The target was the 3-hydroxylacyl-ACP dehydratase from Pseudonocardiaceae.

Target sequence: MSFYLVDRIDSLIPGQSVLARKSLSGNEDYWRWDGGSAHLPAELLLESLCQAGSWLVLASTDFGRRAALLSVDEVDCPGTARAGDVLRIHGSVESLGERTAALSGVVSVRGTPVLAARGILCALVPAARLEDPAHTMRRYEALCGRERST

Starting minibinder sequence: MDIFELLKEIKKEFGEDLIELAEFSLEDFIKGLLNIYKKYSPEEREEKYREYKDELFEKKRKILGR

Modelled complex:
């Protein structure tokens, strides 16, 4: 809600995949100090993927359904992201049914994975019960390249 | 305990009821846990995660009747 971890949707193929990005400014409240250095916690790396995946689910259901995220089967954190990095967030549909979807994805910095997740299980809930469709579409259009959504 | 281990624990304890609960309550459980992560210190999080699980069980009983 209060943390926006996707700045731009670079491409999105409904029912298939999303490529998004987030520039890390270092001014945010959620930085984690680990061994004397600041980095974005793996939990927020997962959130960035979940936010991109939520846009993928919305677009894949003609903006009728959104993801309510339930669980993740596997998470691997092979790297770190720091202030000044740009996250490249790639999400994919593993499955999309009537009640649920499963997503996977990889978050990378300069081509090197920093988080990978599989089996992100989502319930599909009516989007209109959670937010105004016009507001959702405006946010989507802003993310897709009309202007930066910072 | 990190959020990833907690999410596995919640899935194990709730099973398929988690899907039905999310459908009725319109609740995003990963987002719920991330809000706790963002709001509370490392020392406080364990207790807050347990409180969140208890709230989910109570919602399950009220909404699903089981």

All structures and outcomes described here were computed, and none rests on a measured affinity.

With E9→D and L34→F applied to the starting design, predicted binding was greatly reduced. In the starting complex, E9 in the binder's first helix had no lasting contact with the target, while L34 in the second helix lay against target E43 and E47. The variant could not be placed on the target with confidence, so there were no new contacts to interpret and neither substitution could be singled out. The starting design remained the parent sequence.

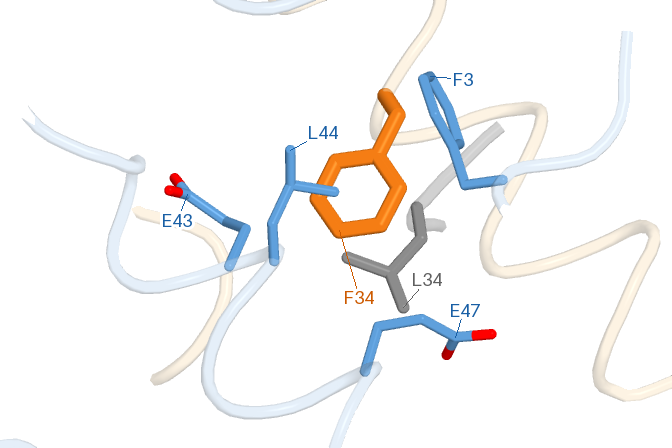
L34→F near target F3, E43, L44 and E47, with the old side chain in gray, the new one in orange and target residues in blue. Here and below, any dashes link polar atoms that lie close in one sampled model; the description keeps to bonds found in a majority of the models.

The F29→K variant was predicted to lose much of its affinity for the target. Binder F29, in the second helix, had formed a backbone-to-backbone hydrogen bond with target L69 and rested against L70, both on a strand. Again, no reliable pose emerged. Lysine can make the same backbone bond, so the loss of aromatic packing on L70 may have undermined this particular arrangement. The substitution was not kept.

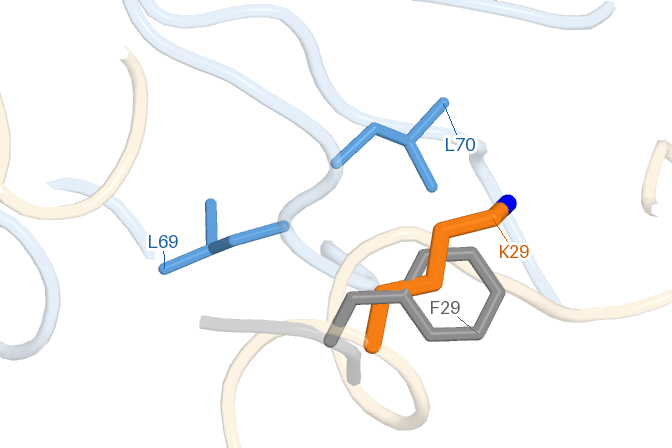
F29→K beside target L69 and L70, with the variant laid onto the earlier design's pose.

For L34→F together with K60→M, predicted binding improved over the parent sequence. The binder shifted on the target, and position 34 left E43 and E47 to place its new ring against the target loop residues M1 and Y30. Position 60, in the third helix, stayed clear of the interface. Binder L7 gained target L69, binder I19 moved from L70 to R99, and the salt bridge to R99 passed from binder E23 to E20. Binder L26 left target V125.

Methionine and tyrosine are suitable partners for an aromatic ring, but the gain could not be assigned to either substitution alone. Since L34→F had also been in the first variant, its effect appeared to depend on the accompanying sequence. Both substitutions were carried forward.

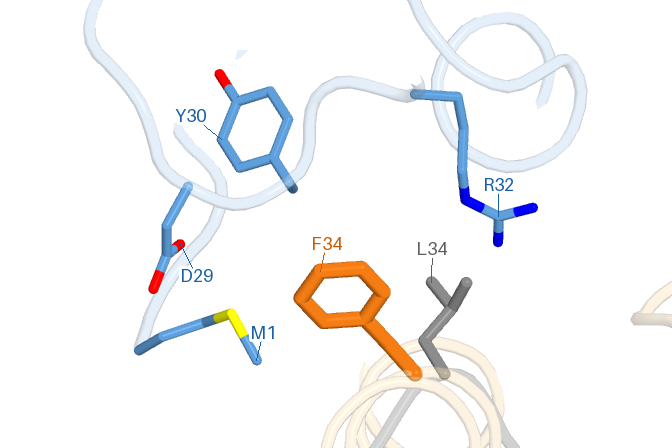
L34→F near target M1, D29, Y30 and R32, with the old binder laid onto the new pose.

The variant with D2→N and E23→Q was built from this new parent sequence and was predicted to be the stronger binder. Each substitution replaced an acid with a neutral amide in a binder loop. Position 2 only grazed target E43 before and after, position 23 had no persistent partner, and binder I19 lost its contact with target T100. Less negative charge near E43 might have helped, although the contacts offered no clear explanation. Both were retained.

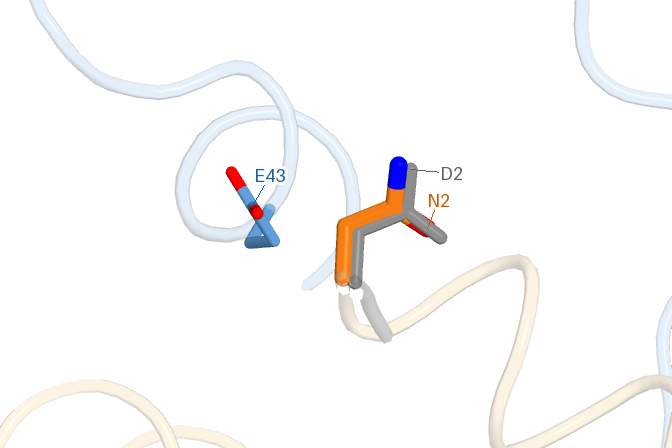
D2→N beside target E43.

With I30→T and Y37→M applied, both in the second helix, binding was expected to be sharply reduced. Binder I30 had been nestled among target F3, E43, L44 and E47, and threonine kept only F3. Position 37 brushed target R32 as either tyrosine or methionine. The smaller, more polar threonine probably covered its site poorly, though a contribution from M37 could not be excluded. The pair was discarded.

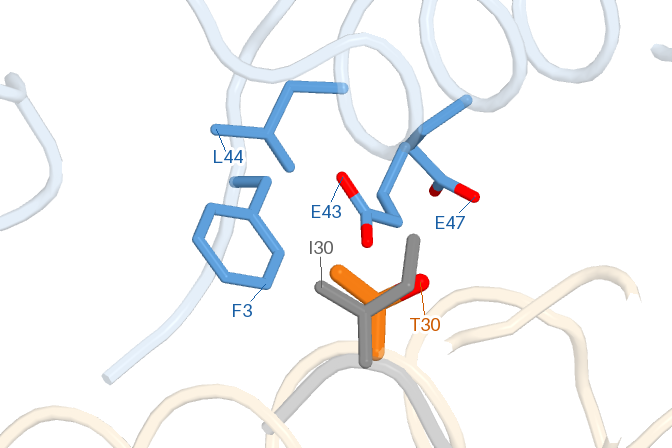
I30→T among target F3, E43, L44 and E47.

The E9→D variant was predicted to gain affinity for the target. Neither glutamate nor the shorter aspartate at this first-helix position engaged the target consistently, so the contacts did not explain the gain. The substitution entered the parent sequence. Both changes from the first variant had now been accepted, showing how strongly an outcome could depend on its background.

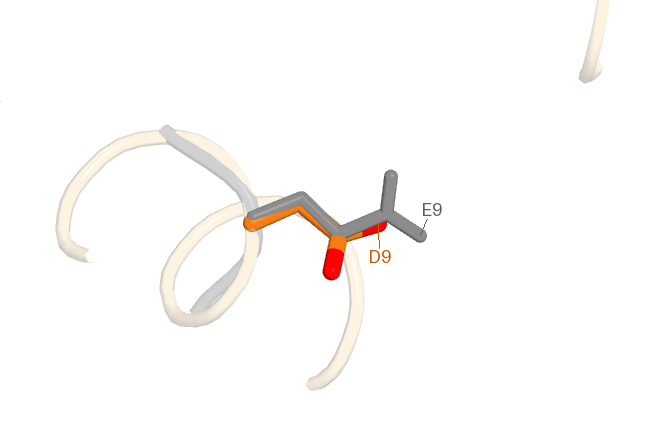
E9→D, with no target residue close enough to be drawn.

For L26→N, predicted binding deteriorated steeply relative to the parent sequence. In the shifted pose, L26 of the binder's second helix sat against L46, E47 and C50 of a target helix and L69 of a strand. Asparagine kept L69 and hydrogen-bonded to E47, but gave up L46 and C50. Binder I30, L33 and F34 also lost the contacts they had by then made with target W33. One hydrogen bond was apparently poor compensation for leucine's fit in a largely hydrophobic site, and L26 was kept.

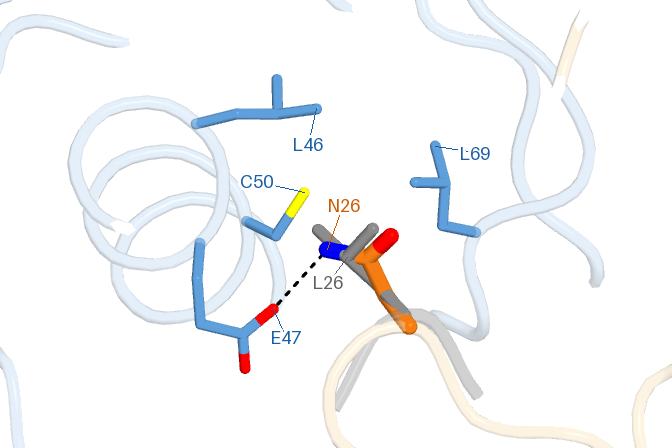
L26→N among target L46, E47, C50 and L69.

The A22→D variant, built from the same parent sequence, was predicted to be a far weaker binder. A22, in the binder loop preceding the second helix, had lightly touched target A68, L70, A123 and V125. Aspartate lay against V125 and formed a salt bridge with target R129. However, binder I30 and L33 lost target W33, and binder Y37 lost a hydrogen bond to the backbone of target G35. A larger, charged group may have fitted poorly against this nonpolar strand surface despite the salt bridge. It was not adopted.

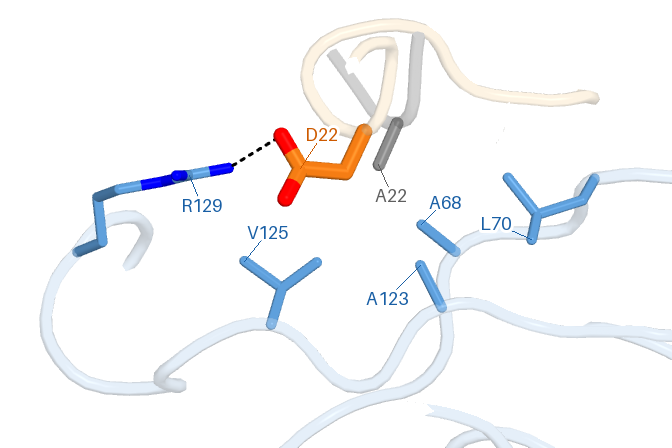
A22→D near target A68, L70, A123, V125 and R129.

With A22→L applied instead, predicted binding was again greatly reduced. Leucine made firmer contact than alanine with target A123 and V125. Binder F4 gained target C77, and binder Y37 settled against target R32 while losing its bond to G35. Because a charged and a hydrophobic replacement had both fared badly, size seemed the likelier common cause: a small residue here may have let the rest of the binder seat itself well. Alanine stayed.

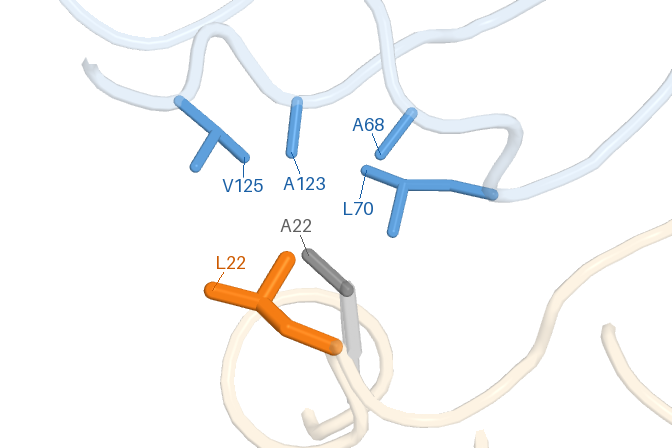
A22→L near target A68, L70, A123 and V125.

The variant combining F4→L and F34→Q was expected to lose affinity. F4, in the binder's first helix, had spanned target A42, L46 and V75, of which leucine held only V75. Binder F34 had lain against target M1, D29, Y30 and W33, whereas glutamine only skimmed F3, Y30, R32 and L44. Binder I30, L33 and Y37 also lost target W33. Both substitutions removed a broad aromatic face and thinned the packing, so either could have caused the decline. Neither was retained.

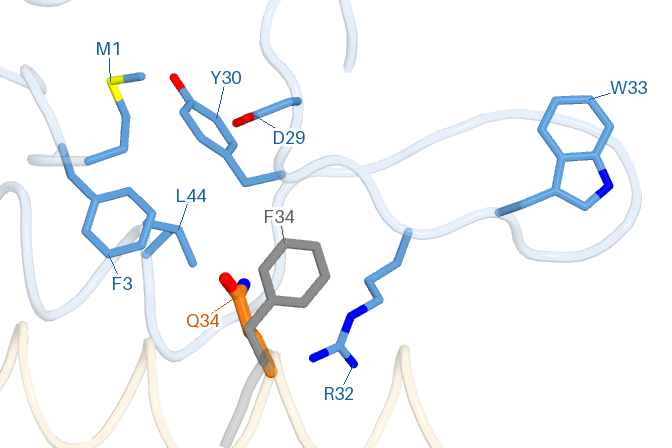
F34→Q near target M1, F3, D29, Y30, R32, W33 and L44.

For F29→K with Y37→E, predicted binding improved over the parent sequence. Binder Y37 had hydrogen-bonded to the backbone of target R32, D34 and G35 and leaned on W33 and D34. Glutamate replaced all of these with a salt bridge to R32. Binder F34 gained target F3 and P41 while leaving D29, binder F4 gained C77, and binder I30 and L33 released W33.

Charge pairing with R32 was a plausible source of the gain, though it was not tested alone. The release of W33 suggested that this contact was dispensable. Position 29 now had no regular target partner as either residue, which probably explained why lysine was tolerated here but not in the starting pose. Both substitutions were carried forward.

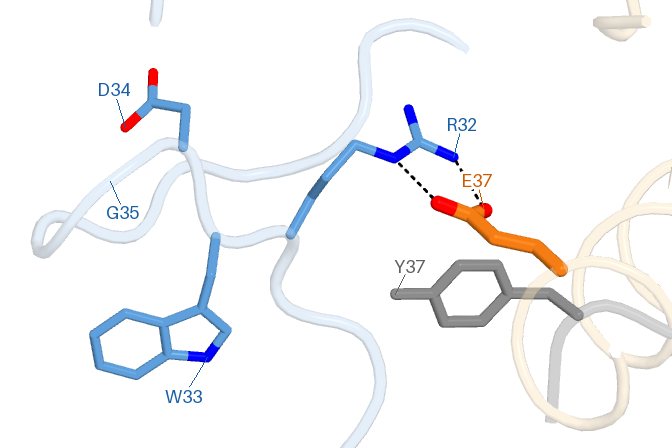
Y37→E near target R32, W33, D34 and G35.

The F4→Y variant was derived from the updated parent sequence and was predicted to be the weaker binder. Tyrosine preserved all of phenylalanine's contacts, with target A42, L46, V75 and C77, and added a hydrogen bond to the backbone of A42. Burying a hydroxyl in this nonpolar pocket may have cost more than the bond returned. Phenylalanine was kept.

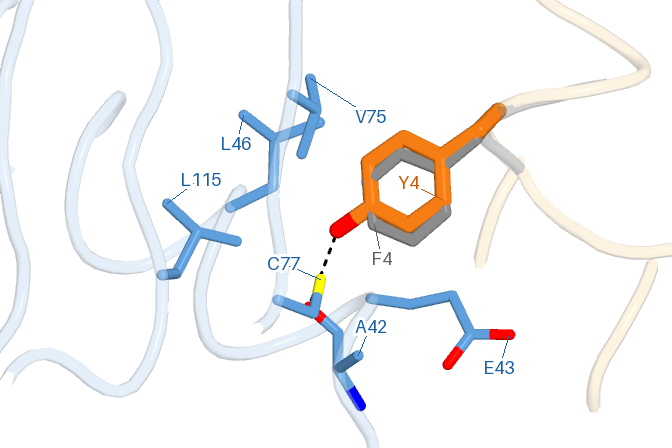
F4→Y among target A42, E43, L46, V75, C77 and L115.

With E27→R and F34→E applied, both in the second helix, binding was predicted to be severely reduced. Binder E27 had rested on target F3 and hydrogen-bonded to its backbone, though close to the like charge of target E47. Arginine removed that pairing of like charges and still touched F3, but lost the hydrogen bond. Binder F34 had contacted target F3, Y30, P41, E43 and L44, while glutamate merely grazed Y30. Binder I30 moved from target F3 to L44, and binder K31 lost both F3 and its bond to the backbone of target M1. The grip on the target's N-terminal loop thus loosened, plausibly through both substitutions, and the pair was rejected.

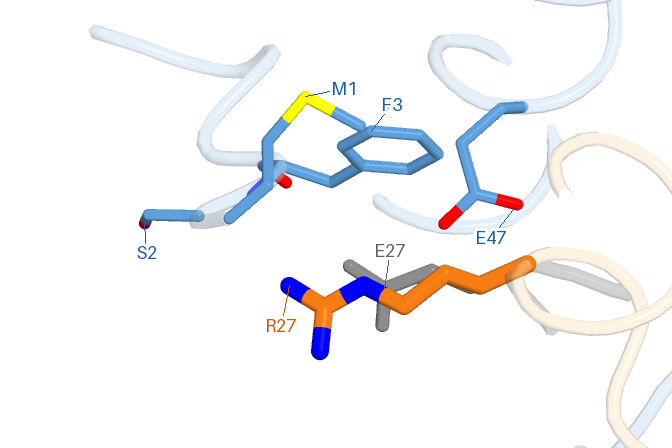
E27→R near target M1, S2, F3 and E47.

The variant carrying I3→Y and F4→Y was predicted to lose a great deal of affinity. Binder I3 had touched only target E43, but tyrosine also reached A42 and L46, which position 4 gave up, keeping just V75 and C77. Binder L7 lost target L69 and binder L26 lost C50, although binder I30 gained L44. The adjacent rings seemed to compete for one pocket. The decline exceeded that for F4→Y alone, suggesting that Y3 added a penalty in this combination. The parent sequence was unchanged.

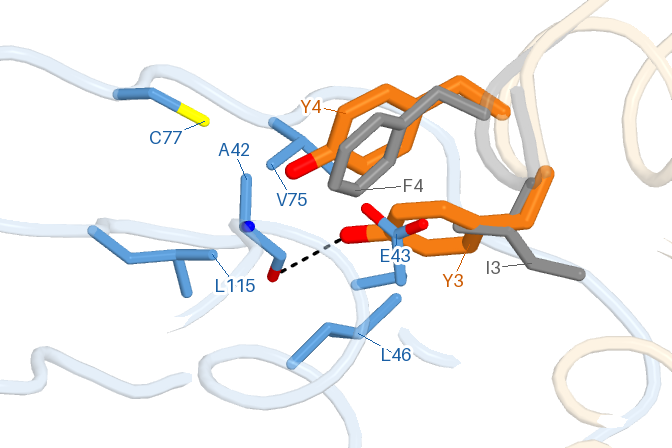
I3→Y and F4→Y near target A42, E43, L46, V75, C77 and L115.

For L18→A, predicted binding held about steady against the parent sequence. Leucine in this binder loop had lain on target L70, which alanine scarcely reached. Binder F4 lost target C77, binder K11 lost S71, and binder E20 lost its salt bridge to R99, while binder E16 approached the like-charged target D73. These losses had little net effect, suggesting that the contacts were peripheral. With no gain, the substitution was not adopted.

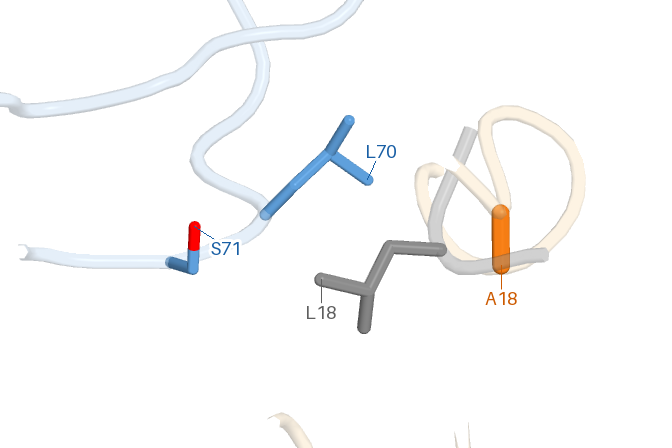
L18→A beside target L70 and S71.

The L7→V variant, built from the same parent sequence, was predicted to be neither appreciably stronger nor weaker. Valine in the first helix maintained leucine's contact with target L69 and added S71, while binder F4 lost target C77. Either aliphatic side chain seemed adequate against this strand, and leucine was retained.

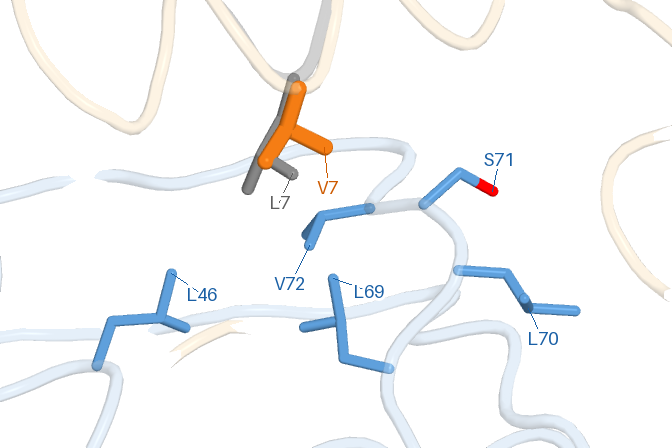
L7→V near target L46, L69, L70, S71 and V72.

The best design overall was therefore the one obtained with F29→K and Y37→E, which also carried D2→N, E9→D, E23→Q, L34→F and K60→M. Its interface was modelled with confidence, and it was predicted to bind far better than the starting design.

Final sequence: MNIFELLKDIKKEFGEDLIELAQFSLEDKIKGLFNIEKKYSPEEREEKYREYKDELFEKMRKILGR

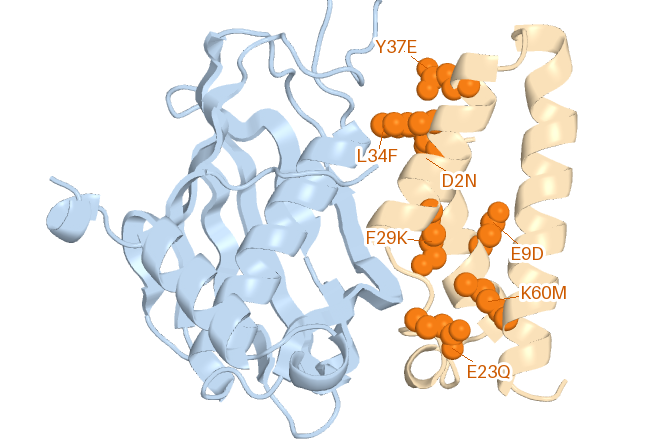
The whole final complex, with the target in pale blue, the binder in pale orange and the side chains that differ from the start as orange spheres.

Taken together, the predictions favored a binder that covered the target's A42–C50 helical region and neighboring surfaces with closely fitted hydrophobic side chains. They preferred phenylalanine at binder position 4, against target A42, L46, V75 and C77, and leucine at position 26, against L46, E47, C50 and L69. Isoleucine at position 30 and phenylalanine at position 34, both beside target F3 and E43, were also favored, although that evidence came from paired substitutions. Position 22 was best left as a small alanine, whereas position 7 accepted valine and position 18 accepted alanine.

Around this core, the favored design paired binder K11, E20 and E37 with target D73, R99 and R32, respectively, and binder E27, K31 and K38 hydrogen-bonded to the backbone of target F3, M1 and D29. The predictions argued against polar groups at the hydrophobic anchors, added bulk at position 22, and adjacent tyrosines at positions 3 and 4. A new hydrogen bond or salt bridge did not improve predicted binding when it came from a side chain that suited a nonpolar site poorly.